# Fitting a minibinder to a charged and aromatic surface

How do you cover a protein surface where acidic and basic side chains crowd around aromatic rings? The rings offer nonpolar packing, but every charge you shield from water needs compensation. That is the problem posed by this site on a phosphoribulokinase/uridine kinase domain-containing protein from Candidatus Roizmanbacteria.

Here is the target: MKPLTIIAQEIHKLQTKKPCVIVAIDGRSGSGKSSFAKKLQEFLPESRIVHLDEFDLYEGSPNIQRLIEKVISPLITNSKKAEIVILEGVFALREKLLAYYDYKIWVDCPKEIGFERGLKRDIALNGIDNSDRWRDYWLPKEEEYIASENPHAKADVVVDGNM

And here is our starting minibinder, 91 residues long: MTELQKLAIEIIREAFEDVREEGKELIKEAKEKGLDISELERLLKEFEEKANELFAKYPDNPRKLAENVGYAMWKFIRDVKREIKELENEQ

Predicted structure:
């Protein structure tokens, strides 16, 4: 598996060619995407993390168009100095978004481990067992996405979310 | 609250309005078919009330707002479509 320091070096090298470098990090819910993004940020000065799950709601063409027009495109066009933007979230490597990214990362994790971590975190943060919501809503959406678009195959690098 | 967080809340509100209009169109189509839309209208009102509660509860937390409004939107459309299918099967 490629070391984090090498991944960071490859990303930093892109910064010499562009004023704004977009790094996308995708993976299952509970895979460790957020932790990996934070670790990666420690090696990339002037980087910032944007959490896509704050914007990415109802599945569909209008939702993805809003994401492109209001979030991704302005990050690219409105950058005033060299920076690295780390876009982290489930569904980040959807086919329609790939052309906007300079470096693509998939954080690999077994479905069952991702589910257990995600549910445990929700219980700790909210005090409510959301297992029905995960089973009926989140997991089916993620499984359909992974099966239909194969985001792991679209990444420049795959990392182990189990660290 | 950051500019990006303000944008996230704006996007969540736009998504809510889009889904509310989708639900209204489904109900309008059901009414044109002669179905009893009273339960569908109750589902729409319940969805609107739930969303307003969530926007008030999480005014500066776009991640929690997105998670909860996203689920509410999905559940609403699912429940409306299920109800319409049941009503059509009763004819």
């Amino acid at each position: 598996m490629k070391p984090l320091t090498i991944i960071a070096q490859e990303i930093h090298k892109l910064q010499t060619k562009k004023p704004c470098v977009i790094v996308a990090i995708d993976g299952r819910s509970g895979s460790g995407k957020s932790s990996f993004a934070k670790k990666l940020q420690e090696f990339l000065p002037e980087s910032r993390i944007v959490h896509l799950d704050e914007f990415d709601l109802y599945e569909g063409s209008p939702n993805i168009q809003r994401l492109i027009e209001k979030v991704i495109s302005p990050l690219i066009t409105n950058s005033k100095k060299a920076e690295i933007v780390i876009l982290e979230g489930v569904f980040a490597l959807r086919e329609k978004l790939l052309a906007y990214y300079d470096y693509k990362i998939w954080v690999d994790c077994p479905k069952e481990i991702g589910f257990e971590r995600g549910l445990k975190r929700d219980i700790a943060l909210n005090g409510i067992d959301n297992s029905d919501r995960w089973r009926d809503y989140w997991l089916p959406k993620e499984e359909e996405y992974i099966a239909s678009e194969n985001p792991h195959a679209k990444a420049d690098v795959v990392v182990d979310g189990n660290m | 609250m950051t500019e990006l967080q303000k944008l996230a809340i704006e996007i969540i509100r736009e998504a809510f309005e889009d889904v509310r209009e989708e639900g209204k169109e489904l109900i309008k189509e059901a009414k044109e078919k002669g179905l009893d839309i009273s339960e569908l209208e109750r589902l729409l009102k319940e969805f609107e009330e739930k969303a307003n509660e969530l926007f008030a509860k999480y005014p500066d937390n776009p991640r929690k707002l997105a998670e909860n409004v996203g689920y509410a939107m999905w559940k609403f459309i699912r429940d409306v479509k299920r109800e319409i299918k049941e009503l059509e099967n009763e004819q």

The structures and binding outcomes are all predictions, with no affinity measurements behind them. The binder meets the target through its first and third helices. Each trial makes a substitution in the best design so far, which we call the parent.

## Trial 1: E67R

With E67R, in helix 3, computed binding stays about level. The glutamate sits near the target's D122, a like charge, whereas arginine forms salt bridges with D122 and D56 and rests against N126 and W138. Other contacts shift, and the binder's N68 loses its hydrogen bond to the target's R133, so gains and losses may cancel. We keep the parent.

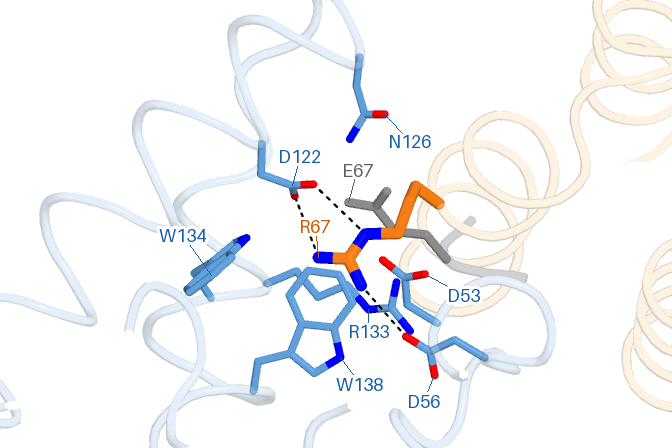
E67R, with the old side chain in gray, the new one in orange and target residues, including D56, D122 and W138, in blue. Here and below, any dashes link polar atoms that lie close in one sampled model; the text counts only contacts that most of the models share.

## Trial 2: P62K

P62K, also in helix 3, makes the modelled interaction weaker. Proline lies against the target's E54, while lysine finds no lasting partner despite the acids nearby. A compact, rigid ring probably suits this spot better than a flexible charged chain, and proline stays.

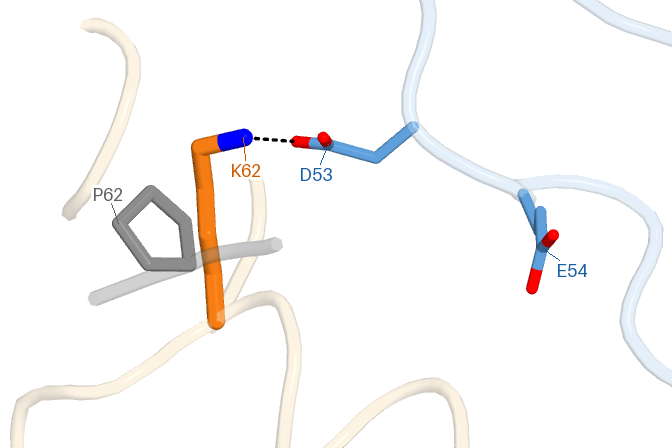
P62K beside the target's D53 and E54.

## Trial 3: E10S

Turning to helix 1, E10S leaves computed binding essentially unchanged. Serine gives up the glutamate's salt bridge to the target's K70 and makes no steady contact of its own. That bridge seems to be worth little, perhaps because water competes for both charges. The parent stands.

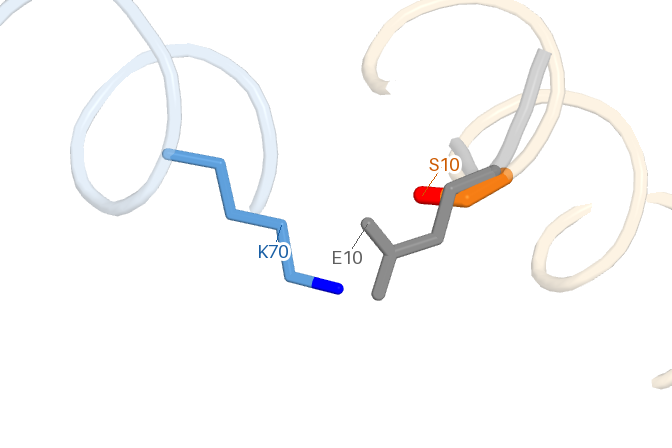
E10S near the target's K70.

## Trial 4: I11M

One residue along, I11M makes the modelled interaction stronger. Isoleucine touches the target's F55 and K70, and methionine keeps both while reaching R66 and V71. Remember that lysine and arginine have hydrocarbon stems, so a long, unbranched nonpolar chain can plausibly settle among them. This design becomes the parent.

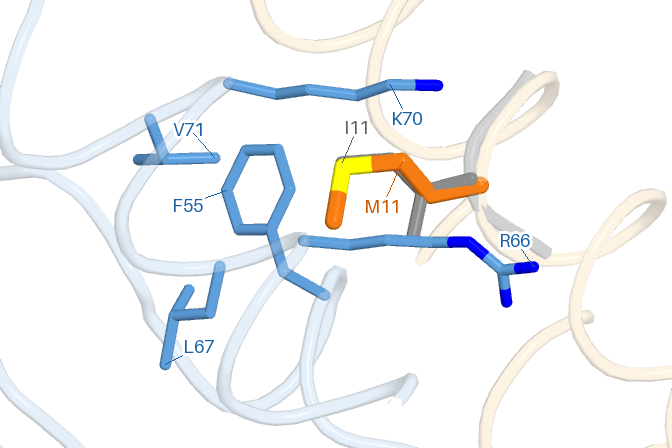
I11M among the target's F55, R66, L67, K70 and V71.

## Trial 5: W74I

Computed binding goes down with W74I, in helix 3. Tryptophan lies against the target's D136 and Y137; isoleucine keeps Y137 and touches Y58, W138 and K141. Meanwhile the binder's M11 loses the target's K70 and V71. The new neighbors apparently cannot make up for a broad ring and the disturbed packing, so we retain tryptophan.

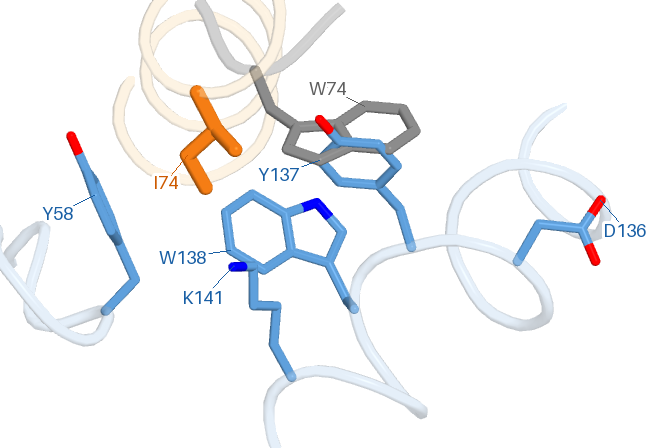
W74I with the target's Y58, D136, Y137, W138 and K141.

## Trial 6: A8H

Back in helix 1, A8H makes the modelled interaction much weaker. Alanine tucks against the target's E54 and F55, but with histidine the binder has no reliably predicted placement. The likely cause is too little room for a ring. Alanine stays.

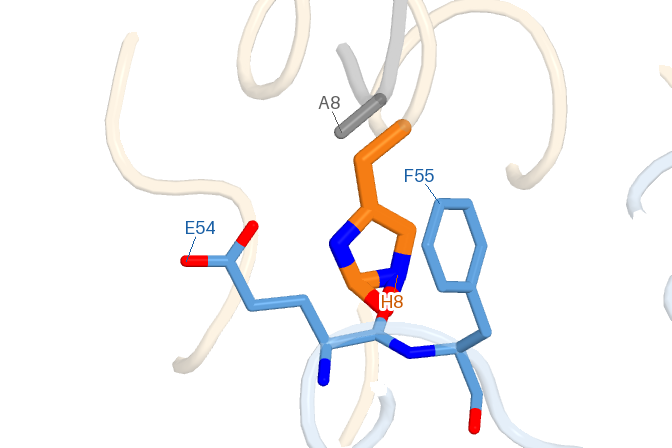
A8H next to the target's E54 and F55.

## Trial 7: Y71Q

Y71Q, in helix 3, sends computed binding sharply down. Tyrosine packs against the target's R133 and Y137, good partners for an aromatic face. Glutamine touches N130 instead, and the whole binder shifts, suggesting that the ring helps hold it in register. The parent is unchanged.

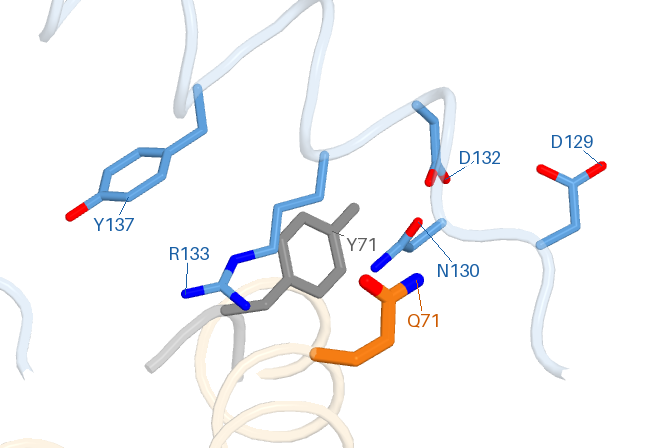
Y71Q with the target's N130, R133 and Y137.

## Trial 8: A8M

With A8M, the modelled interaction becomes far weaker. Alanine's fit against the target's E54 and F55 again gives way to an uncertain placement of the binder. Methionine is flexible and nonpolar, yet shares histidine's outcome, which points to size as the limit at this helix 1 position. We keep alanine.

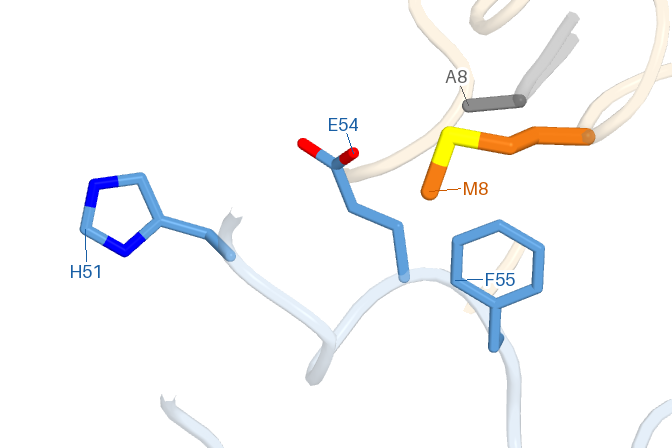
A8M near the target's H51, E54 and F55.

## Trial 9: I12Y

Computed binding drops steeply with I12Y, in helix 1. Isoleucine rests on the target's L57; tyrosine moves to F55 and hydrogen-bonds to the backbone of D56. But the binder's A8 loses the target's E54, and its M11 loses V71. The bulkier ring may unseat its neighbors, costing more than the hydrogen bond returns. We discard it.

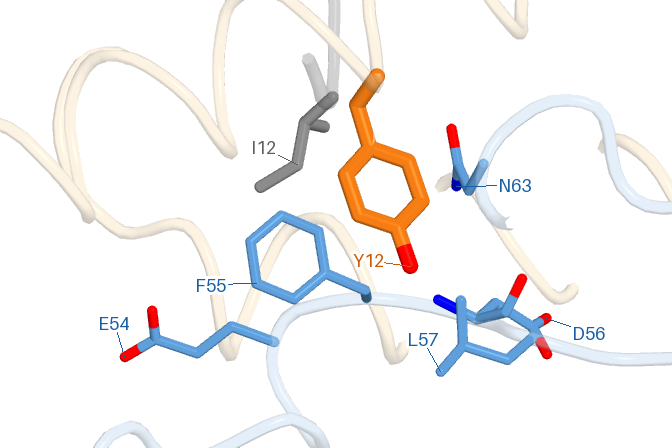
I12Y with the target's F55, D56 and L57.

## Trial 10: M11V

M11V weakens the modelled interaction. Valine still touches the target's F55, R66 and K70 from helix 1, but misses V71, as isoleucine does. Both shorter, branched side chains trail methionine, so reach and flexibility seem to matter here. Methionine remains.

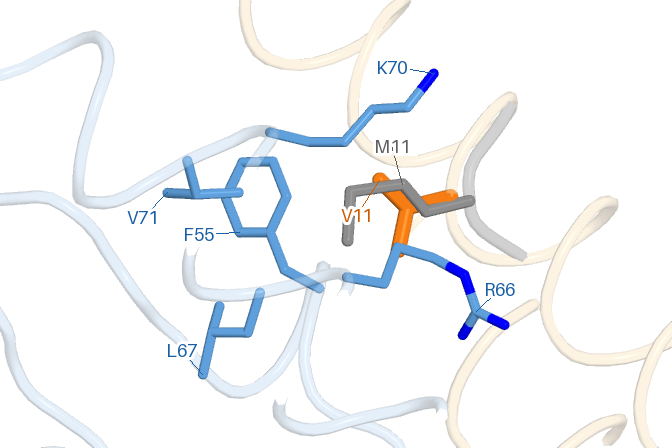
M11V among the target's F55, R66, K70 and V71.

## Trial 11: E67R

We return to E67R, now on the parent carrying I11M, and computed binding goes up. Both side chains touch the target's W138, but arginine turns the like-charge encounter with D122 into a salt bridge, the probable source of the gain.

Why is the same substitution neutral in trial 1? The binder's N68 keeps its bond to the target's R133 this time, though the contacts do not settle the question. We carry I11M/E67R forward.

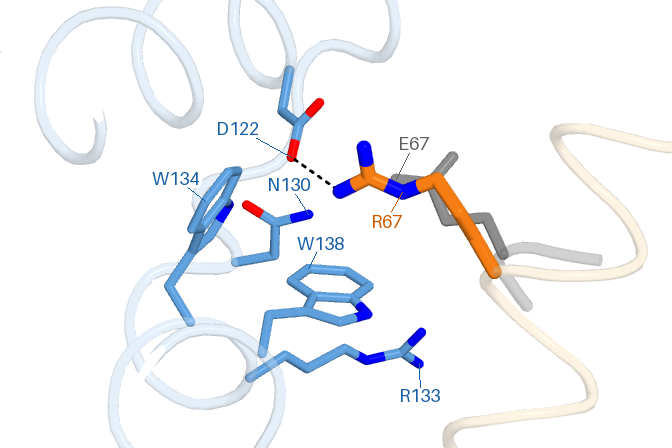
E67R with the target's D122, R133, W134 and W138.

## Trial 12: A66P

The modelled interaction gets weaker with A66P, in helix 3. Alanine only grazes the target's D53, E54 and L57, and proline just brushes E54 and D56. Proline lacks the backbone hydrogen that a helix relies on, so distortion is a reasonable guess, especially as the binder's P62 slips off the target's E54. Alanine is retained.

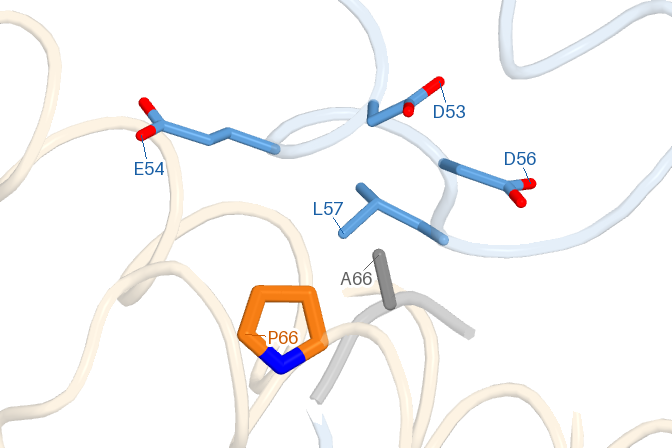
A66P near the target's D53, E54, D56 and L57.

## Trial 13: R63H

R63H, in helix 3, leaves the modelled interaction about as strong as before. Arginine hydrogen-bonds to the target's H51 and both packs and pairs its charge with D53; histidine only skims D53 and E54. Those polar bonds may be dispensable, or offset by new packing of the binder's L7 and A66 on the target's F55 and E54. We stay with the parent.

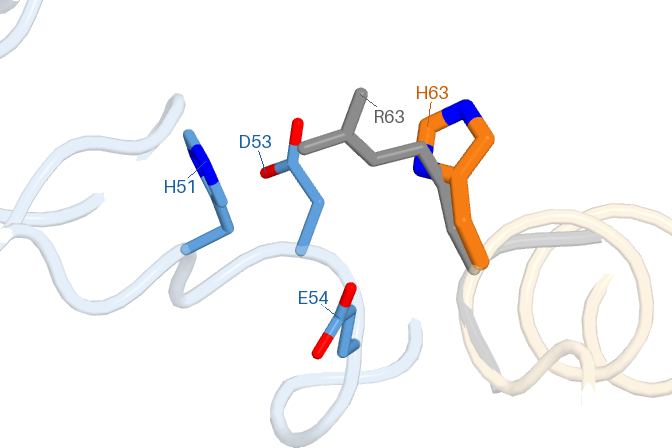
R63H beside the target's H51, D53 and E54.

## Trial 14: Y71Q

On the I11M/E67R parent, Y71Q takes computed binding far down. Glutamine touches the target's I128, N130 and R133 and hydrogen-bonds to D132, but tyrosine's contact with Y137 disappears and the binder shifts again. On both parents, then, the polar amide seems unable to stand in for the ring. Tyrosine stays.

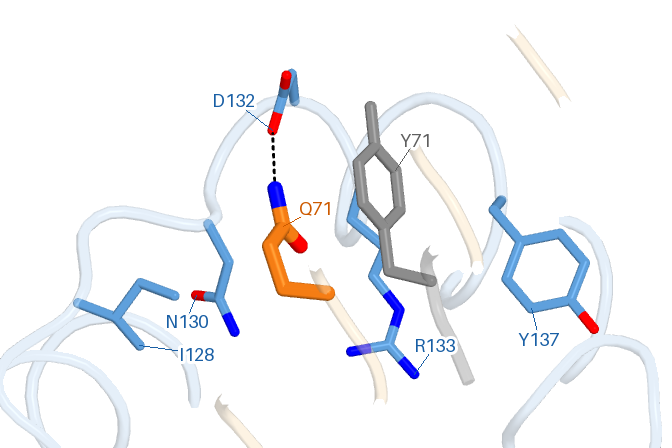
Y71Q with the target's I128, N130, D132, R133 and Y137.

## Trial 15: R63Y

With R63Y, the modelled interaction gets stronger. Tyrosine gives up arginine's bonds to the target's H51 and D53 but still packs on D53, which the smaller histidine hardly reaches. A broad ring may therefore suit this helix 3 position better than a charge. The contacts leave room for doubt, because helix 1 also adjusts: its Q5 gains a hydrogen bond to the target's E54, while its M11 and I12 lose V71 and L57. We keep this substitution.

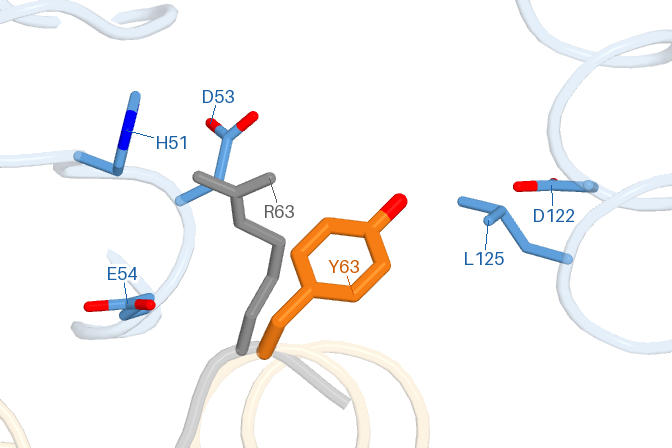
R63Y with the target's H51, D53, E54, D122 and L125.

## What this target wants from a binder

The best design is I11M/R63Y/E67R, with far stronger computed binding than the start and a confidently predicted interface.

Its sequence is: MTELQKLAIEMIREAFEDVREEGKELIKEAKEKGLDISELERLLKEFEEKANELFAKYPDNPYKLARNVGYAMWKFIRDVKREIKELENEQ

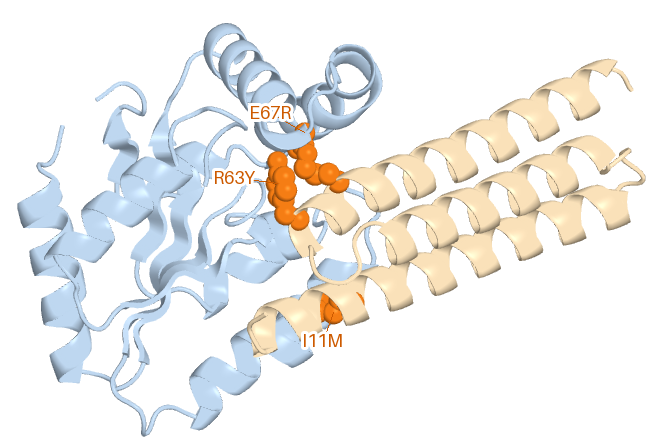
The final complex, with the target in pale blue, the binder in pale orange and the substituted side chains as orange spheres.

In helix 1, the predictions favor a tiny residue at position 8, against the target's E54 and F55, and a long, flexible nonpolar one at 11, between F55 and the stems of R66 and K70. The binder's E14 and D18 form salt bridges in that basic patch, although no trial tests them.

In helix 3, they favor proline at 62, tyrosine at 63 against the target's D53 and, alongside M11, arginine at 67 facing D122. Aromatic rings at 71 and 74 flank the target's Y137.

The predictions argue against bulk at binder positions 8 and 12, short branched chains at 11, lysine at 62, proline at 66 and removal of the ring at 71 or 74. Charged as this site is, a close fit appears to count for more than most of the salt bridges tested.